Client: How does a nanobody grip a site where exposed aromatic and aliphatic side chains lie among lysines and acidic residues? The target is a CYTH domain-containing protein from Algoriphagus.

Target sequence: MAVSHEKIYDYFFPLLKESGKKYRKTSLVKAKLAEPGQEVITKTSDGVEIKCKATKGDLLIENQTSTGEVYLMKGDKFEKRYQMKQALDKGWAVYQSNFPIQAIQLETKHLTDLGIDSEFEFETPWQDTMKALIGDFIVLSSDDSGFYRIAQKEFLETYKEV

Starting nanobody: QVQLQESGGGLVQAGGSLRLSCTYSGQTSSIYRMGWFRQAPGKERETVATIRMNGGSTQYADAVKGRFTISRDNAKDTVYLEMNSLKPEDTAVYYCASLDYYRGVEGFDNWGQGTQVTVSS

The predicted pose of the binder on its target:
Amino acid sequence: MAVSHEKIYDYFFPLLKESGKKYRKTSLVKAKLAEPGQEVITKTSDGVEIKCKATKGDLLIENQTSTGEVYLMKGDKFEKRYQMKQALDKGWAVYQSNFPIQAIQLETKHLTDLGIDSEFEFETPWQDTMKALIGDFIVLSSDDSGFYRIAQKEFLETYKEV
Amino acid sequence: QVQLQESGGGLVQAGGSLRLSCTYSGQTSSIYRMGWFRQAPGKERETVATIRMNGGSTQYADAVKGRFTISRDNAKDTVYLEMNSLKPEDTAVYYCASLDYYRGVEGFDNWGQGTQVTVSS
Repeated sequence: MAVSHEKIYDYFFPLLKESGKKYRKTSLVKAKLAEPGQEVITKTSDGVEIKCKATKGDLLIENQTSTGEVYLMKGDKFEKRYQMKQALDKGWAVYQSNFPIQAIQLETKHLTDLGIDSEFEFETPWQDTMKALIGDFIVLSSDDSGFYRIAQKEFLETYKEV
Repeated sequence: QVQLQESGGGLVQAGGSLRLSCTYSGQTSSIYRMGWFRQAPGKERETVATIRMNGGSTQYADAVKGRFTISRDNAKDTVYLEMNSLKPEDTAVYYCASLDYYRGVEGFDNWGQGTQVTVSS
């Protein structure tokens, strides 16, 4: 049963402001200019495949995590968030994020306060639902519009406290 | 680049109805999801409703379920928020926003300037 975005936001926003921590992505991504019209398939957190079509100036991005997800980003947004570290062959390059995030690690007390067992789904304004478990990180979006989840393993591989 | 413009706000009595419009333009083929948000004085901005541009999946805040409907008209490049049974607590500036491409993280990319809705008791 999905927890509403309102319930998540109302609970976590004040907690984040009181005791949340800042993190910086330490993992690198590979990126290249996408071909206009190129189709890219991205999988949502609940396994649904989404097809996107690139336009001129878009970046094709490949995460350097164990899952290696690919996705598109508009060039102006990419330039604000990433800095090139190393050029590669065939138009690829390695980039590091310049964008810190704020997050809280999900603990038993949070689930108890929300009336939830150990695994749940919640609604976000950007996606239909996300799964969350104890140990995962609940992250405030950069525009303060809502929360999303990063799995514990992925978070520990890719972020460090600043 | 995507540009968004809201319209349709105004003053209405409790129990009344309004329809907000958000016209989107520019490089709009990238838009994955659009949404309506609102901010009352002294409060944080909150989600009202969202719609996926392909497939039409919708989400609503609990406070507006059954009263508000988000919809779109691709022929007019417009997303609507039909607001019925309005209450004084619906008084806020309403913002349209869009998300380019699904990435699994991070908030909306583009925001309109907002339109005021005032519900008198």

Consultant: It has to cover the greasy patches while giving buried polar groups a partner. All structures and outcomes here are computed predictions, not measurements. Numbering runs sequentially along each chain, without an antibody scheme, and each step is compared with the parent, the best design so far.

Client: What happens with Y to F at position 32, in the binder's CDR1, plus F to Y at position 108, in CDR3?

Consultant: The pair is predicted to be damaging. In the parent, binder Y32 rests on target I50, while binder F108 lies against target W126 and hydrogen bonds through its backbone to target D143. One ring loses a hydroxyl and the other gains one, but the variant has no reliable pose to show which matters.

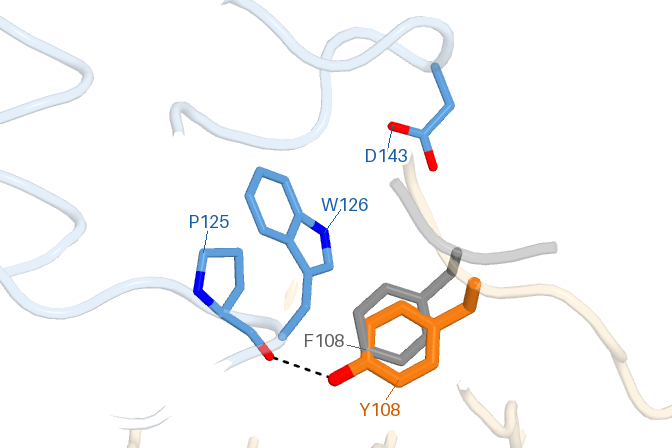
F to Y at position 108 near target P125, W126 and D143, with the old side chain gray, the new orange and target residues blue. Throughout, dashed lines are the polar contacts of just the one model drawn; some don't hold up in repeat predictions, and the text doesn't count them.

Client: And R to L at position 103, in CDR3, with F to Y at position 108?

Consultant: Predicted affinity falls. Binder R103 lies against target Y71 and K77, close to the lysine's like charge. Leucine would remove that repulsion, yet the combination yields no dependable placement.

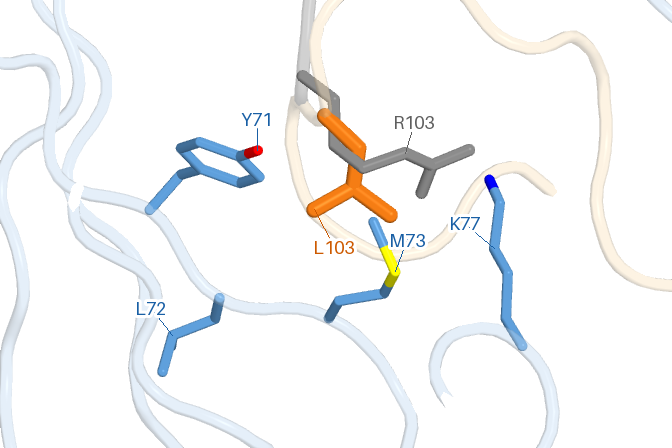
R to L at position 103, with target Y71, L72, M73 and K77.

Client: Suppose we combine Y to F at position 32, L to I at position 99 and R to L at position 103.

Consultant: That comes out behind in the prediction. Binder L99, in CDR3, only grazes target W126, and the other substitutions strip polar groups from residues touching target I50 and Y71. With the pose uncertain, no single cause emerges.

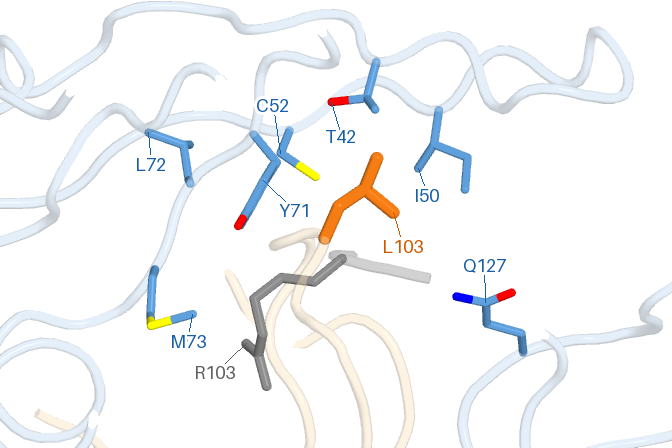
R to L at position 103, with target residues including Y71, L72 and M73.

Client: What about L to K at position 99 and D to W at position 109?

Consultant: The modelled interface deteriorates sharply. Binder D109, in CDR3, has a salt bridge with target K77 that tryptophan cannot make, and the new lysine adds a charge near target W126. Either could be costly, though no clear pose confirms it.

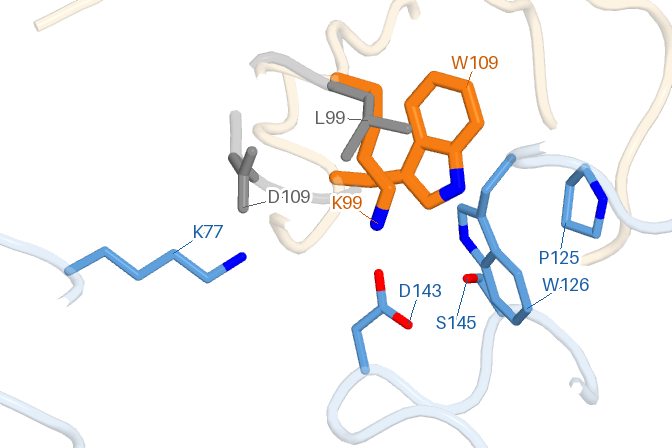
D to W at position 109 and L to K at position 99, overlaid on the parent's pose near target K77, W126 and D143.

Client: How does F to Y at position 108 fare alone?

Consultant: It is predicted to be damaging. The hydroxyl may be hard to accommodate beside target W126 in this parent, but the variant's placement is too uncertain to tell.

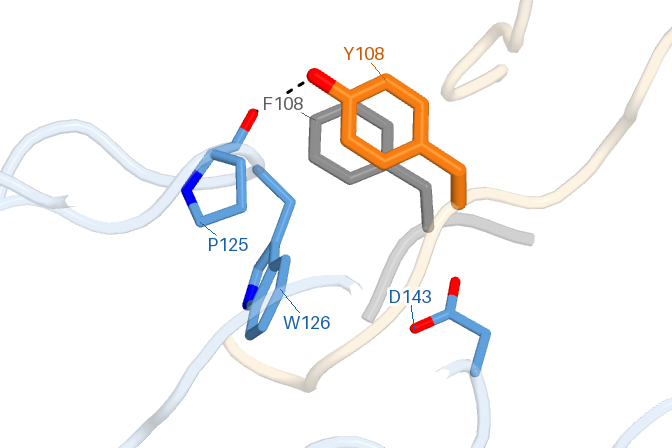
F to Y at position 108, with target P125, W126 and D143.

Client: And L to I at position 99 alone?

Consultant: Predicted affinity drops. Isoleucine branches closer to the backbone, which might disturb the loop. The leucine's faint contact with target W126 does not explain the loss, and the variant has no settled pose.

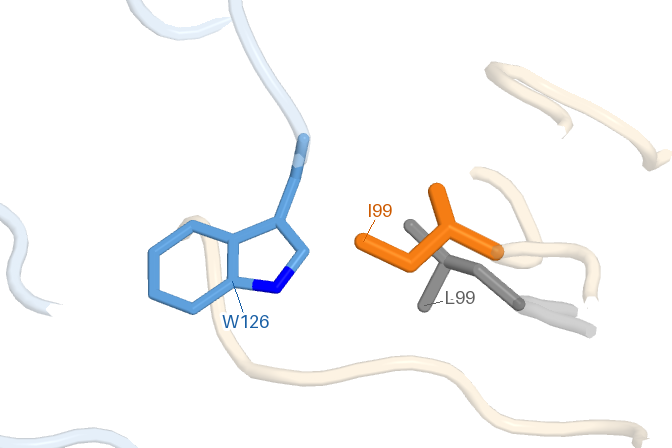
L to I at position 99, with target W126.

Client: What does R to A at position 33, in CDR1, do?

Consultant: The modelled interface improves, and this becomes the parent. Binder R33 gives up packing on target W126 and a hydrogen bond to its backbone, and alanine sits against target Q127 instead. Binder T50 gains a backbone hydrogen bond to that glutamine, and binder Y32 reaches target T44, although other contacts go, including binder S57's bond to target D128. The smaller side chain probably lets target Q127 settle closer.

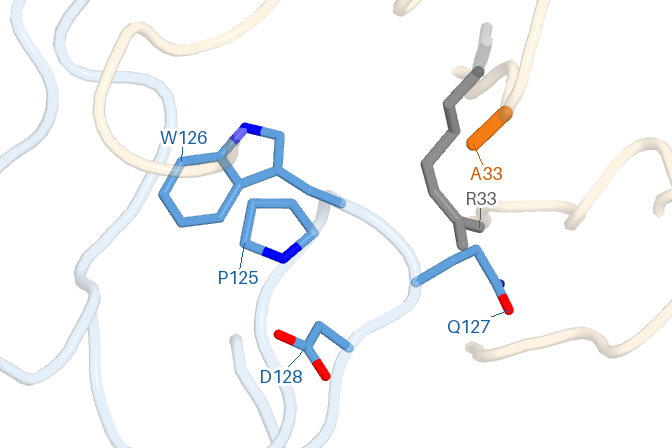
R to A at position 33, with target P125, W126, Q127 and D128.

Client: Next, S to D at position 30, Y to I at position 102 and G to L at position 107?

Consultant: These come out far behind in the prediction, without a trustworthy pose. Binder Y102, in CDR3, covers target K43, T44 and D128 and hydrogen bonds to the aspartate, which isoleucine's side chain cannot do. Binder G107 skims target W126 and D143, so leucine may crowd them. Binder S30, in CDR1, has no stable contact to lose. The three effects cannot be separated.

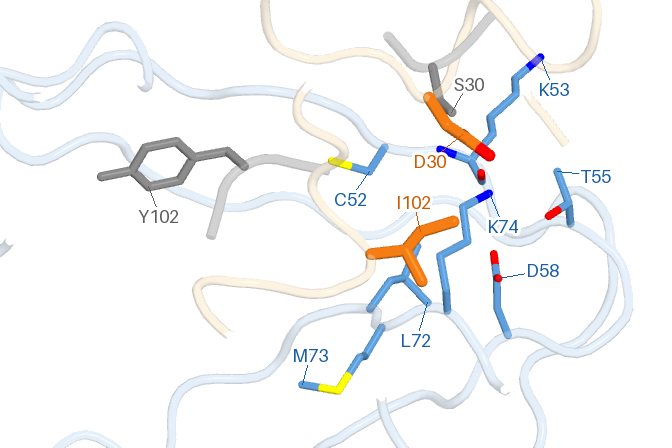
Y to I at position 102 and S to D at position 30, overlaid on the parent's pose, with target residues including C52, D58 and K74.

Client: What of Y to H at position 32 with T to Q at position 50, in CDR2?

Consultant: Predicted affinity falls steeply. Binder Y32 now lies on target T44 and I50 and hydrogen bonds to the backbone of target Q127, which binder T50 also holds. A shorter ring and a longer neighbour could both upset that fit, but the new arrangement is unresolved.

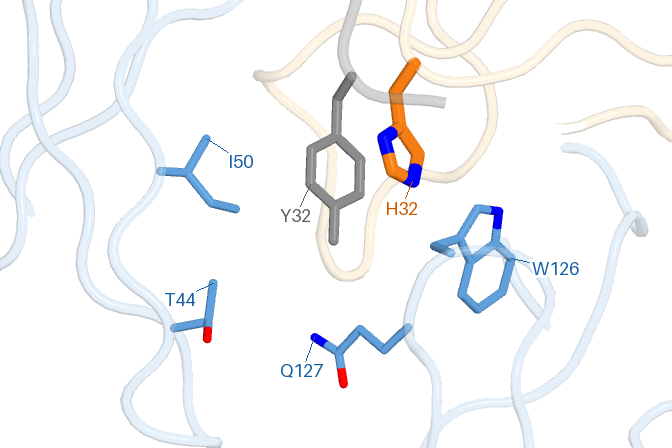
Y to H at position 32, with target T44, I50, W126 and Q127.

Client: And Y to G at position 32 by itself?

Consultant: It is predicted to be severely damaging, leaving no convincing pose. Glycine removes the side chain that covers target T44 and I50 and loosens the backbone, so this tyrosine appears to be an anchor.

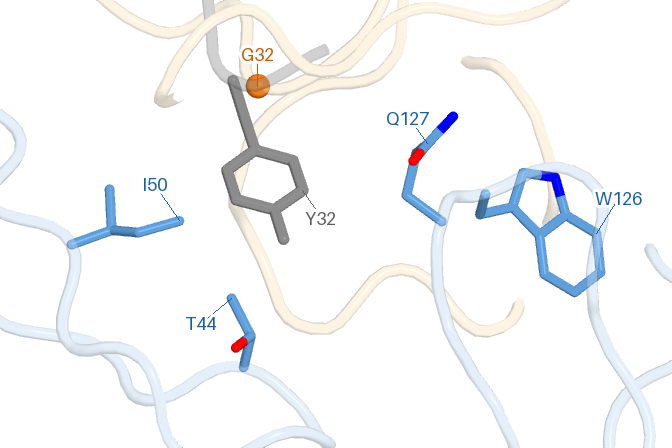
Y to G at position 32, with target T44, I50, W126 and Q127.

Client: How about R to F at position 103 and V to G at position 105, both in CDR3?

Consultant: The pair is predicted to be advantageous and is carried forward. Binder R103 packs and hydrogen bonds with target Y71, but sits near the like charge of target K25. Phenylalanine is neutral and lies on both target Y71 and M73. Glycine nearly abandons the valine's contact with target Y148, while binder R52 picks up target V48. The ring plausibly suits this hydrophobic patch, though neither substitution is tested alone.

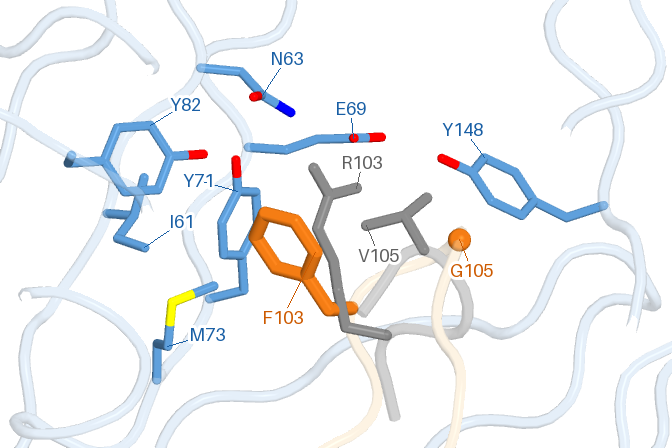
R to F at position 103 and V to G at position 105, with target Y71, M73, Y82 and Y148.

Client: On this parent, what comes of Y to F at position 32 with F to Y at position 108?

Consultant: The modelled interface deteriorates. Binder Y108 adds a hydrogen bond to the backbone of target P125. Binder F32, however, keeps only target I50, losing the packing on target T44 and Q127 and the bond to the glutamine's backbone. Those losses may outweigh the gain.

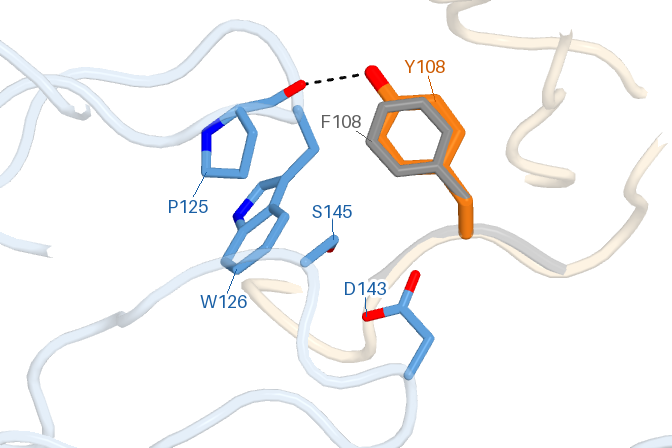
F to Y at position 108, with target P125, W126, D143 and S145.

Client: And L to I at position 99, G to P at position 104 and F to Y at position 108?

Consultant: Together they come out ahead in the prediction, giving a new parent. Binder I99 keeps the leucine's contact with target W126. Binder Y108 stays on that tryptophan and bonds to the backbone of target P125, losing its backbone bond to target D143. Where glycine only brushed target Y148, binder P104 rests on target Y71, as does binder Y102, and proline may also stiffen CDR3. The other two substitutions each hurt the starting design's prediction, so context seems to matter, but none can take sole credit.

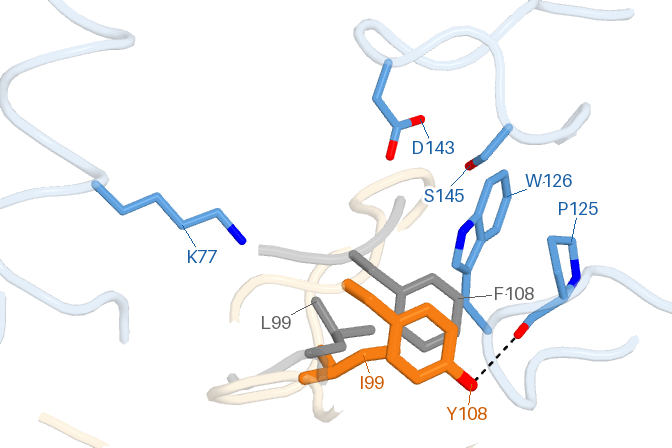
F to Y at position 108 and L to I at position 99, with target P125, W126 and D143.

Client: What follows from T to V at position 50, I to T at position 51 and Y to S at position 108?

Consultant: Predicted affinity falls a long way, and no firm pose remains. Valine lacks the hydroxyl of binder T50, a hydrogen bonding partner of target Q127, which binder I51 hardly contacts. Serine is too small to replace the ring on target W126. Any of these could contribute.

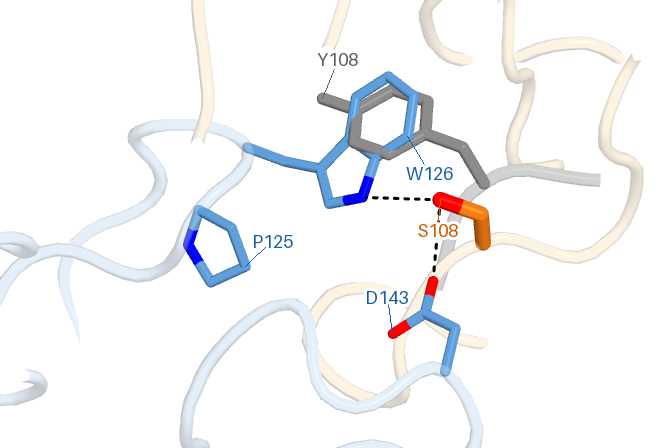
Y to S at position 108, with target P125, W126 and D143.

Client: And Y to N at position 32 with Y to W at position 101, in CDR3?

Consultant: They come out well behind in the prediction. Binder N32 retains only target I50. Binder Y101 lies among target C52, D58, L72, M73 and K74, hydrogen bonding to D58 and the backbone of target K53, whereas tryptophan touches only C52. The bulkier ring probably fits poorly, but both positions lose contacts.

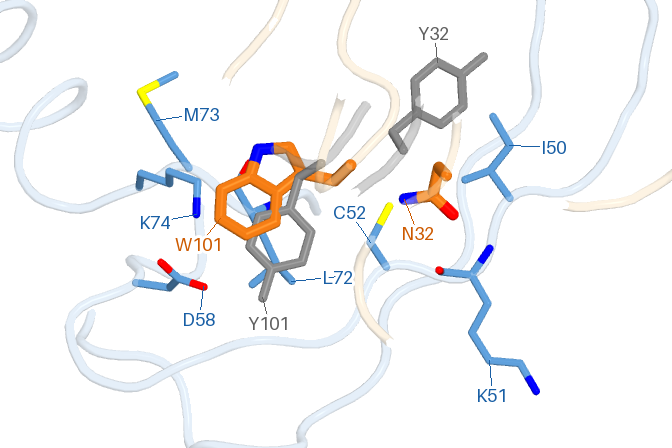
Y to W at position 101 and Y to N at position 32, with target I50, C52, D58 and K74.

Client: Which design is best overall, and what does this target want?

Consultant: The one carrying A33, I99, F103, P104, G105 and Y108 comes out far ahead of the start in the prediction, with a moderately confident interface.

Its sequence: QVQLQESGGGLVQAGGSLRLSCTYSGQTSSIYAMGWFRQAPGKERETVATIRMNGGSTQYADAVKGRFTISRDNAKDTVYLEMNSLKPEDTAVYYCASIDYYFPGEGYDNWGQGTQVTVSS

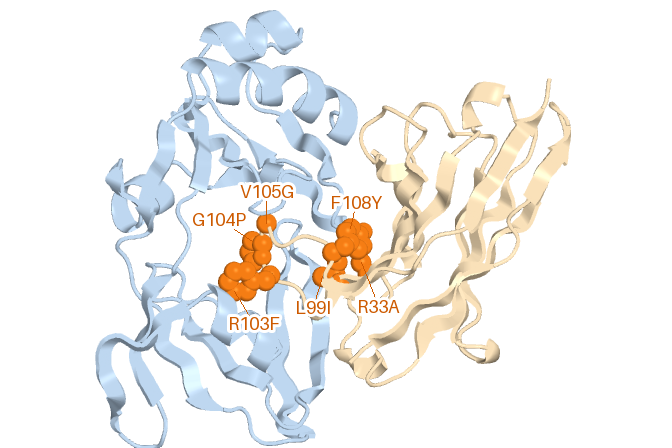
The final complex, target pale blue and binder pale orange, with side chains that differ from the start as orange spheres.

The predictions favor tyrosine at binder position 32, spanning target T44, I50 and Q127, with a small side chain at 33 and threonine at 50 to receive that glutamine. In CDR3 they favor binder Y101 bonding to target D58, Y102 bonding to target S45 and D128, F103 and P104 on target Y71, and a ring at 108 against target W126. Acidic binder residues E106 and D109 complement target K77, with E106 also reaching target R81.

They argue against shrinking binder position 32 and, less firmly because the evidence comes from combinations, against replacing the tyrosines at 101 and 102, the ring at 108 or the charge at 109. Even conservative substitutions need judging in their own parent.